# Tuning a nanobody against a DUF1491 protein

The target was a DUF1491 domain-containing protein from Hyphomicrobiales, and the binder was a nanobody. All structures and binding outcomes here were computed rather than measured.

Target sequence: MRLTSEFWVSALVRRINGSGAFAALSNKGAVEAGAIFIKFRNADGSYDLFGPAPQMVYDQTKPDERLFTALKAGVAEMEINDDLEKQKRWDRDLWIVEIEDYRGDRSELFPVAKEI

Starting nanobody: QVQLQESGGGLVQAGGSLRLSCAASGFTFIIMYEGWYRQAPGKEREFVAAINMNGGTHYADSVKGRFTISRDNAKNTVYLQMNSLKPEDTAVYYCAALALRDLTLEEYWGQGTQVTVSS

A model of the two together, with the target as the first chain:
């Protein structure tokens, strides 16, 4: 059984905040299965955006894993916000998690698919 | 060359049904959403329904329970089944896609098909 989107996001936010970095929800989505987007601020002030990976890249031996793909990397915050506003027009049930000041290994927070 | 081609529009009485189709071709990059928007005379274009790349569906509140979106991947075709139609559903319906091309989100639009619901 896959965790609900609400539980998964809440656990991530608590873990990051407990580490001394900052995480918050800027958009609450559908509790059960709302798509999760992650807005990550890099040390140089640029941003990365992650969204759900296409189903074809999922590992069949890990069916409960929430796998992400990079949608933008190393760009200004306005570009991320513009992309998210486009996404919201198509899916009002999505979640947005914002992460800042995280110094650890990002791969320990959420898995990212290899480039497609 | 990307193309979206709608069909299935027309005139129908209130309470009736129509099925719209949208055939997609020329996409060599990830399509994040495929779906439908509509525009009634004198109004802004509004979202109707979408299906994402993983099969998840989304609907505007005004159409939930009456409209169903589906996709046939073998035919690259998205369908909008519209039931219990109301005069307020009268609009030009546009097939649309949001696709990721070289890390840029681009919207693609069909030409539109007229749906008219008579009272």
């Amino acid at each position: 059984m896959r965790l609900t989107s609400e539980f998964w996001v809440s656990a991530l936010v608590r873990r990051i905040n407990g580490s001394g970095a900052f995480a918050a929800l800027s958009n609450k989505g559908a509790v059960e299965a709302g798509a999760i987007f992650i807005k990550f601020r890099n040390a140089d002030g640029s941003y990365d955006l992650f969204g759900p990976a296409p189903q074809m890249v999922y590992d069949q031996t890990k069916p409960d894993e929430r796998l992400f793909t990079a949608l933008k990397a190393g760009v200004a915050e306005m570009e991320i916000n513009d992309d998210l506003e486009k996404q919201k027009r198509w899916d009002r049930d999505l979640w947005i998690v914002e992460i800042e000041d995280y110094r650890g290994d990002r791969s320990e927070l959420f898995p990212v698919a290899k480039e497609i | 060359q990307v193309q979206l081609q709608e069909s299935g529009g027309g005139l129908v009485q209130a309470g009736g049904s129509l099925r719209l189709s949208c055939a997609a071709s020329g996409f060599t990059f990830i399509i994040m959403y495929e779906g439908w928007y509509r525009q009634a005379p004198g109004k802004e274009r509004e979202f109707v329904a979408a299906i994402n790349m993983n099969g998840g569906t989304h609907y505007a509140d005004s159409v939930k329970g009456r409209f169903t979106i589906s996709r046939d991947n073998a035919k690259n075709t998205v369908y909008l089944q519209m039931n219990s139609l109301k005069p307020e559903d009268t609009a030009v319906y546009y097939c649309a896609a949001l696709a990721l091309r070289d890390l840029t989100l681009e919207e693609y639009w069909g030409q539109g098909t007229q749906v008219t619901v008579s009272s």

Numbering is sequential along each chain and follows no antibody scheme.

The target's site included a helical face bearing D83, K86, Q87, R89 and W90, followed by loop residues D91 and R92. It also took in strand residues L71 and K72 and the stretch from P52 to Q55. The starting nanobody surrounded target W90 with Y33, Y37, F47, A50, A96 and L98, while its D61 and E107 formed salt bridges with target R92 and R89, respectively.

## Trial 1: H58->N, L103->G, L105->I

Combining H58->N in CDR2 with L103->G and L105->I in CDR3 was predicted to impair binding. Asparagine traded histidine's hydrogen bond to target D91 for one to the W90 backbone. Glycine gave up packing against target L71, and isoleucine no longer reached Q87. The thinner packing may have hurt, but no single replacement could be blamed.

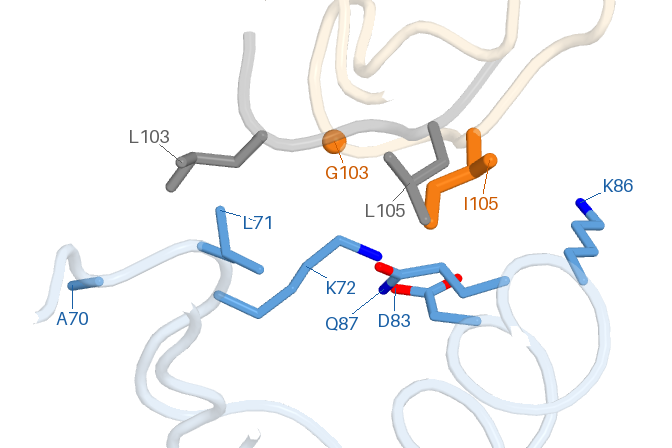
L105->I and L103->G, with old side chains in gray and new in orange, near target L71, K72, D83, K86 and Q87 in blue. In every panel, a dashed line is a polar contact in that particular model; the text goes by what most predictions agree on, which may be fewer bonds.

## Trial 2: L103->G

The variant with L103->G alone showed a predicted affinity loss against the starting design. The backbone hydrogen bond to target K72 survived, as it needs no side chain, but the hydrophobic contact with L71 went. Binder N54 also lost its hold on target Q55, although M53 gained a backbone bond there. In this background, the losses apparently outweighed the gains.

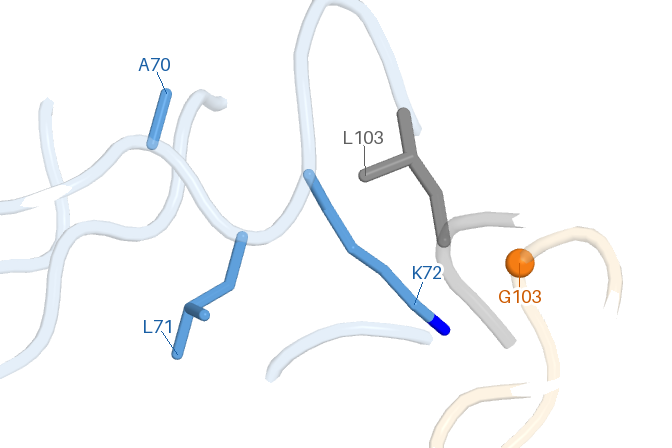
L103->G beside target A70, L71 and K72.

## Trial 3: N54->Y

The binder bearing N54->Y in CDR2 was predicted to fall far short of the starting design. Asparagine had hydrogen-bonded to the target backbone at A53 and Q55. Tyrosine kept the A53 bond and lay against target P52, A53 and Y58, but let go of Q55. A bulky ring may have suited this stretch of backbone less well than a small amide.

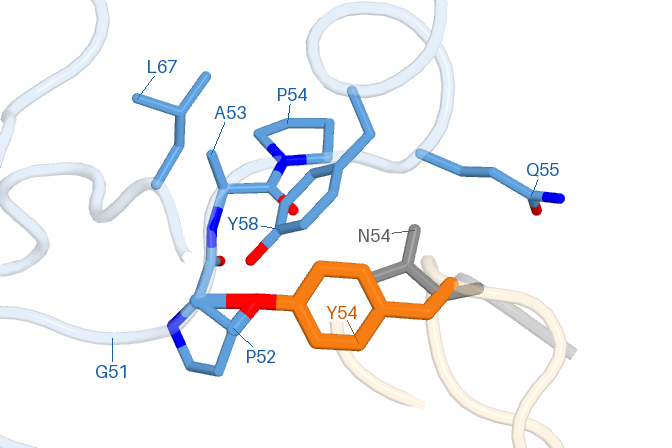
N54->Y among target P52, A53, P54, Q55 and Y58.

## Trial 4: Y33->I, N54->W, E107->Y

Together, Y33->I, N54->W and E107->Y, one in each CDR, caused a large predicted impairment. The original residues had hydrogen-bonded to target Q87, bonded to the A53 and Q55 backbone, and paired with R89, respectively. The variant could not be placed reliably on the target, so its contacts were unknown.

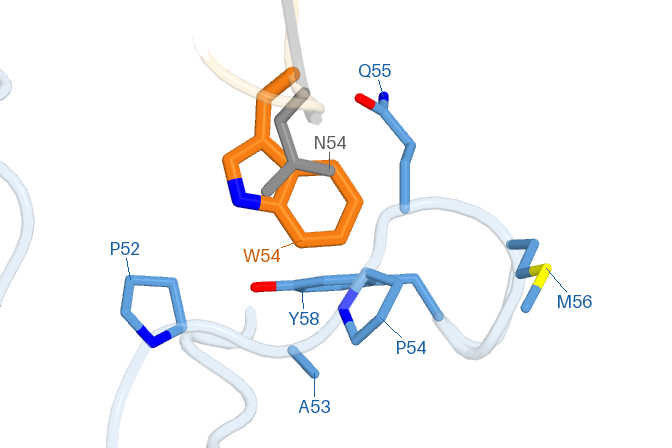
N54->W near target P52, A53, P54 and Q55, with the variant laid onto the earlier design's pose.

## Trial 5: I30->L, E106->D

The variant with I30->L and E106->D showed a predicted affinity gain and became the best design so far. In CDR1, isoleucine had only grazed target P54 and I116, whereas leucine, which branches farther from the backbone, settled against the P54 ring. Neither acid at CDR3 position 106 made a lasting target contact. Packing on target Q87 was also gained by binder L98 and lost by Y33. The proline contact was a plausible cause, but neither replacement was tested alone.

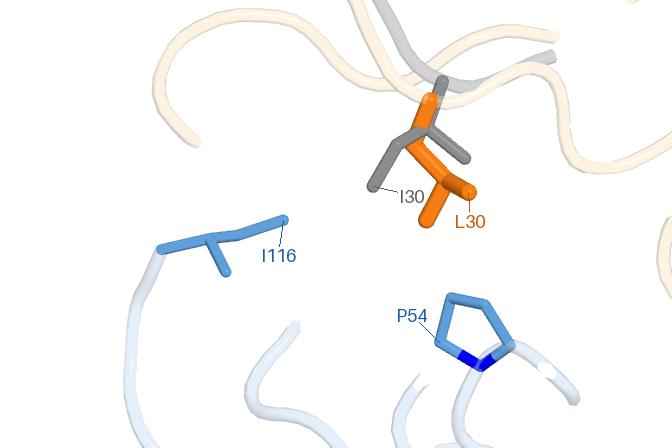
I30->L beside target P54 and I116.

## Trial 6: G35->V, L98->I

The binder bearing G35->V in CDR1 and L98->I in CDR3 was predicted to underperform the best design so far by a wide margin. Leucine had rested on target K86, Q87 and W90, with glycine at the fringe of W90. The variant adopted a different pose, in which valine met target M56 and isoleucine merely brushed P54 and M56. The beta-branched side chains may have distorted the space that held W90.

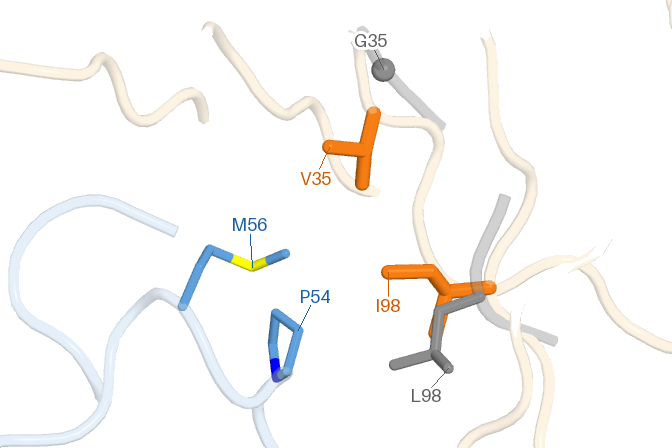
L98->I and G35->V near target P54 and M56, with the old binder laid onto the new pose.

## Trial 7: N54->Q

On its own, N54->Q was predicted to impair binding. Glutamine carries the same amide one carbon farther out. It kept the hydrogen bond to the target's A53 backbone but exchanged the Q55 contacts for a bond to target Y58. Binder L103 also slipped off target L71, so the cost may not have been purely local.

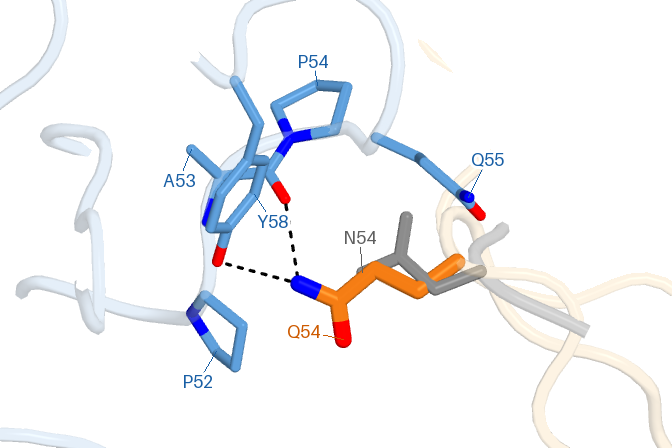
N54->Q near target A53, Q55 and Y58.

## Trial 8: A96->W, L98->E, L105->Y

The CDR3 variant with A96->W, L98->E and L105->Y showed a large predicted affinity loss. Binder A96 and L98 had flanked target W90, and L105 had lain along D83, K86 and Q87. No dependable bound arrangement emerged. Added bulk and a charge beside the target's tryptophan could have been responsible, though there were no new contacts to confirm it.

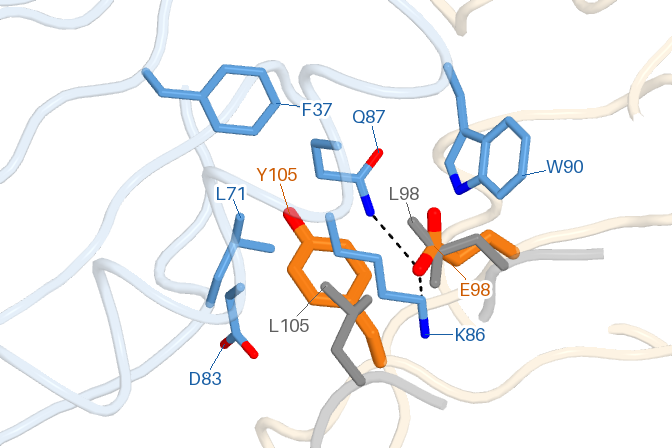
L105->Y and L98->E with target D83, K86, Q87 and W90.

## Trial 9: H58->I

The binder bearing H58->I was predicted to underperform the best design so far. Both side chains leaned on target D91, so the local contacts did not explain the result. Elsewhere, binder M32 parted from target Q87, N54 lost its bond to the Q55 backbone, and L103 left L71, suggesting a general loosening.

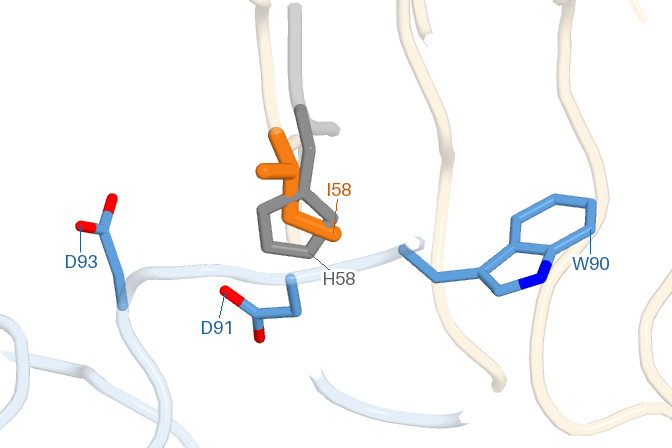
H58->I beside target W90, D91 and D93.

## Trial 10: H58->N, L105->I

Pairing H58->N with L105->I brought a large predicted impairment. Asparagine stayed against target D91 and added a hydrogen bond to the W90 backbone. Isoleucine kept its backbone bond to target K86, but packed only against D83, where leucine had also covered K86 and Q87. Leucine's shape may have fitted the helix better, although contacts with target Q55 and L71 disappeared too.

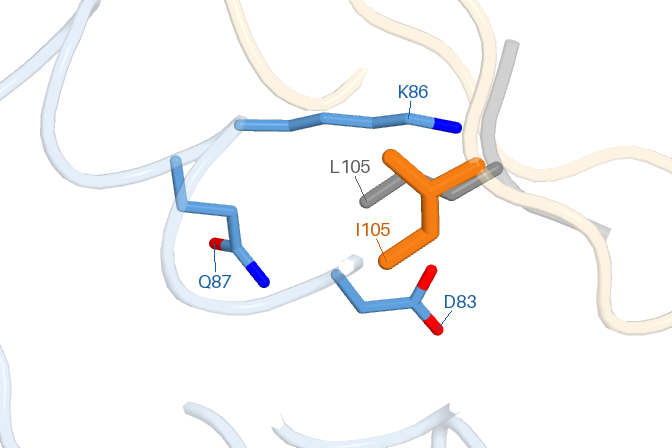
L105->I against target D83, K86 and Q87.

## Trial 11: Y33->L, G35->F, N54->L

The variant with Y33->L, G35->F and N54->L suffered a steep loss of predicted affinity. Its placement was too uncertain to give contacts. Leucine side chains cannot supply the hydrogen bonds that Y33 had made to target Q87 and N54 to the target backbone, and phenylalanine in place of glycine may have crowded target W90.

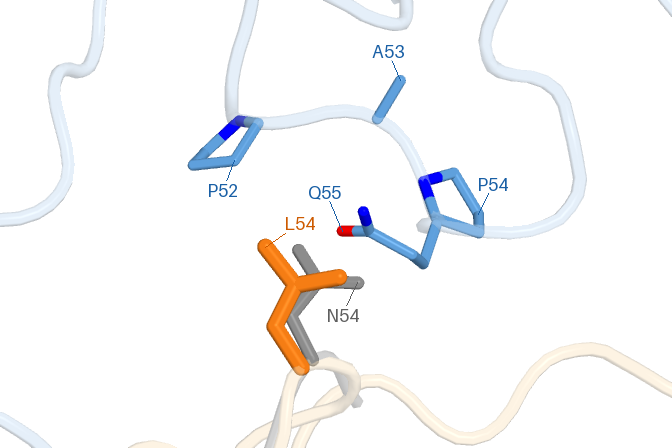
N54->L near target P52, A53, P54 and Q55, with the variant laid onto the earlier design's pose.

## Trial 12: N54->Q, H58->I, L103->G

The binder bearing N54->Q, H58->I and L103->G was predicted to outperform the best design so far, and all three were carried forward. Glutamine packed against target P52 and bonded to the A53 backbone, while binder M53 took over hydrogen bonding to the Q55 backbone. Isoleucine stayed on target D91, and glycine kept the K72 bond without the L71 contact. Binder Y33 regained its packing on target Q87 as M32 and L105 lost theirs, and L30 left target P54.

Each replacement had been unfavorable alone, L103->G on the starting design. Together they may have let the binder settle slightly differently, though the contacts did not fully explain the gain.

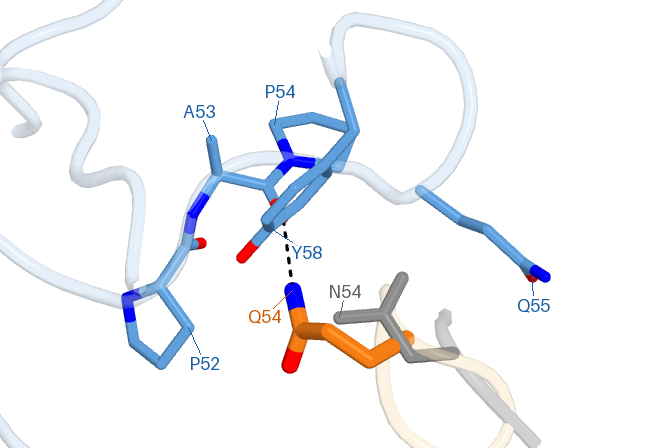
N54->Q among target P52, A53, P54, Q55 and Y58.

## Trial 13: Y33->N, I58->Y, E107->D

Combining Y33->N, I58->Y and E107->D was predicted to impair binding severely. Asparagine at 33 still touched target W90 but lost Q87 and D91. The shorter acid at 107 kept a hydrogen bond to W90 but lost the R89 salt bridge, and framework F47 came away from W90. A new hydrogen bond from binder Y58 to target D91 apparently could not compensate.

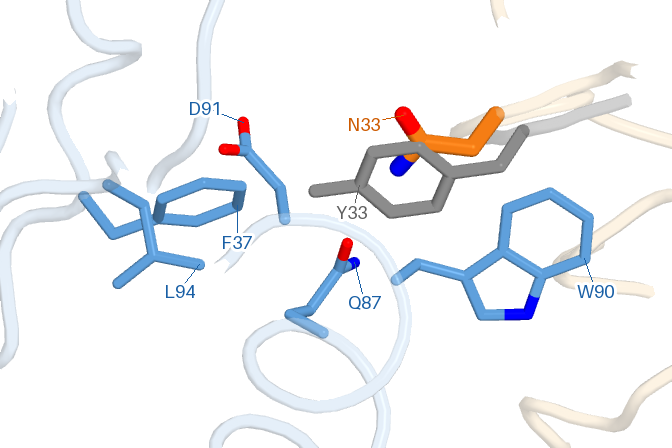
Y33->N near target Q87, W90 and D91.

## Trial 14: Y33->K, A96->F, L100->M

The variant with Y33->K, A96->F and L100->M showed a large predicted affinity loss. Binder Y33 and A96 had bordered target W90, and L100 in CDR3 had covered L71. No trustworthy complex was obtained, so disruption around W90 by a charge and a larger ring remained a conjecture.

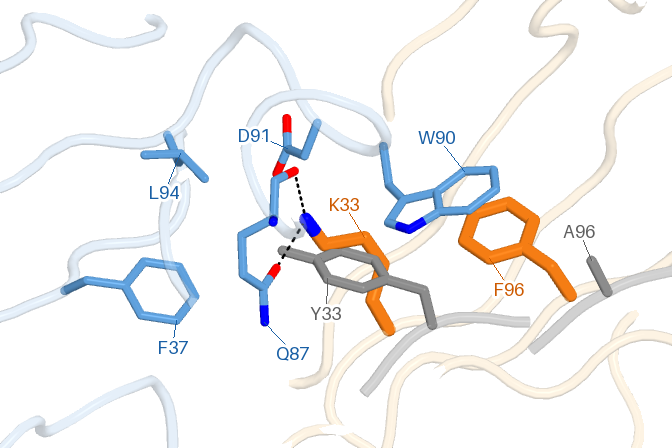
Y33->K and A96->F with target F37, Q87, W90 and D91.

## Trial 15: M32->L

The binder bearing M32->L in CDR1 was predicted to outperform the best design so far and took its place. Methionine had contacted target F37 and L71, whereas leucine rested against Q87 on the helix. This lone replacement earned the credit, perhaps because a less flexible side chain reinforced the patch already held by binder Y33 and L98.

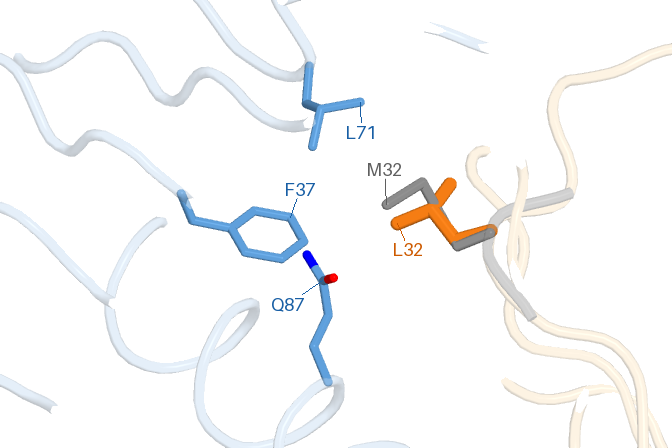
M32->L among target F37, L71 and Q87.

## Trial 16: M53->F, I58->N

Together, M53->F and I58->N in CDR2 caused a large predicted impairment. Phenylalanine spread across target P52, A53 and P54 but lacked methionine's backbone-to-backbone hydrogen bond with Q55. Asparagine, like isoleucine, lay against target D91. The ring may have displaced the loop, but its effect could not be separated from that of I58->N.

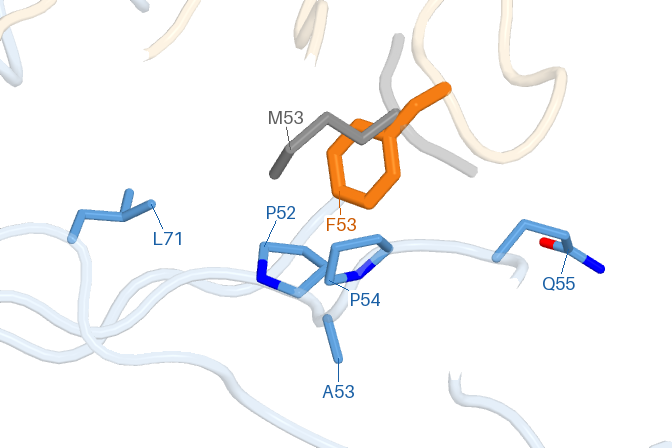
M53->F beside target P52, A53, P54 and Q55.

## Trial 17: I58->L

The I58->L variant was about level with the best design so far in predicted affinity, and isoleucine was retained. Both isomers packed against target D91, suggesting that the position of the branch mattered little here.

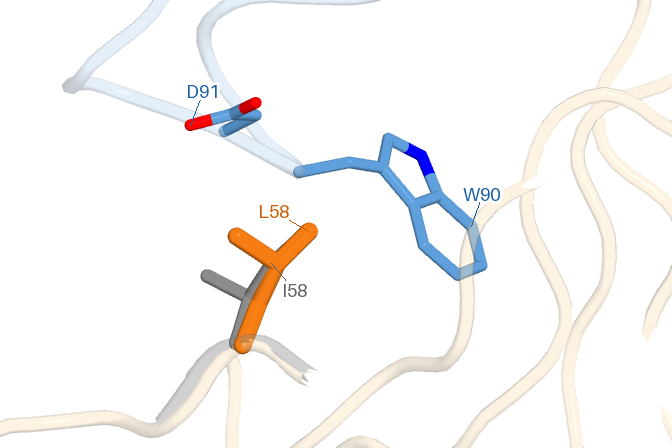
I58->L beside target W90 and D91.

## Trial 18: I58->N, L105->I, E107->D

The binder bearing I58->N, L105->I and E107->D was predicted to underperform the best design so far. Asparagine exchanged packing on target D91 for a bond to the W90 backbone, and position 105 shifted some packing from target K86 to K72. Aspartate preserved the links to target R89 and W90. Binder D106 gained a salt bridge with target K86, but L32 left Q87. The added polar contacts may not have repaid the lost packing.

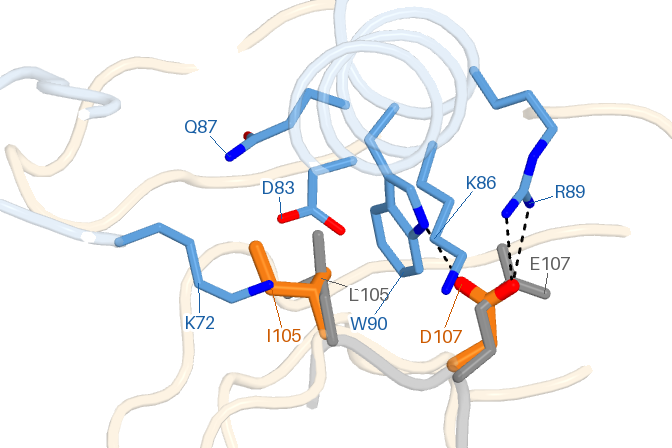
L105->I and E107->D with target K72, D83, K86, R89 and W90.

## The resulting design

The best design overall came from trial 15 and was predicted to bind far better than the starting nanobody. It carried I30->L, M32->L, N54->Q, H58->I, L103->G and E106->D, and its interface was modelled with confidence.

Final nanobody: QVQLQESGGGLVQAGGSLRLSCAASGFTFLILYEGWYRQAPGKEREFVAAINMQGGTIYADSVKGRFTISRDNAKNTVYLQMNSLKPEDTAVYYCAALALRDGTLDEYWGQGTQVTVSS

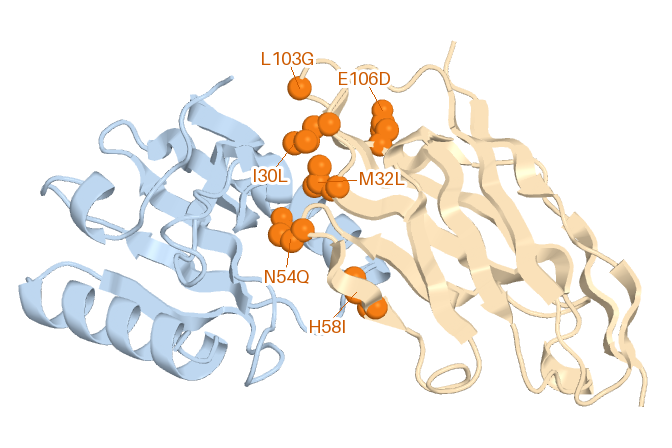
The whole final complex, with the target in pale blue, the binder in pale orange and side chains that differ from the start as orange spheres.

## What this target wants from a binder

The predictions favored an aromatic and aliphatic cradle for target W90, built from binder Y33, Y37, F47, A50, A96 and L98. Leucines at binder positions 32, 98 and 105 covered the helix, Y33 hydrogen-bonded to target Q87, and acids at 61 and 107 paired with target R92 and R89.

In CDR2, they favored methionine at 53 and an amide at 54, both bonding to the target backbone, with isoleucine or leucine at 58. In CDR3, L100 covered target L71 while the backbone at 103 held K72. Binder Q54, I58 and G103 were favored as a set and not singly, so replacements that fail alone can be worth testing together.

The predictions argued against tyrosine at binder position 54. They also disfavored every variant that replaced Y33 or L98, enlarged G35 or A96, or placed asparagine at 58 or isoleucine at 105, although those replacements were only tested in combinations.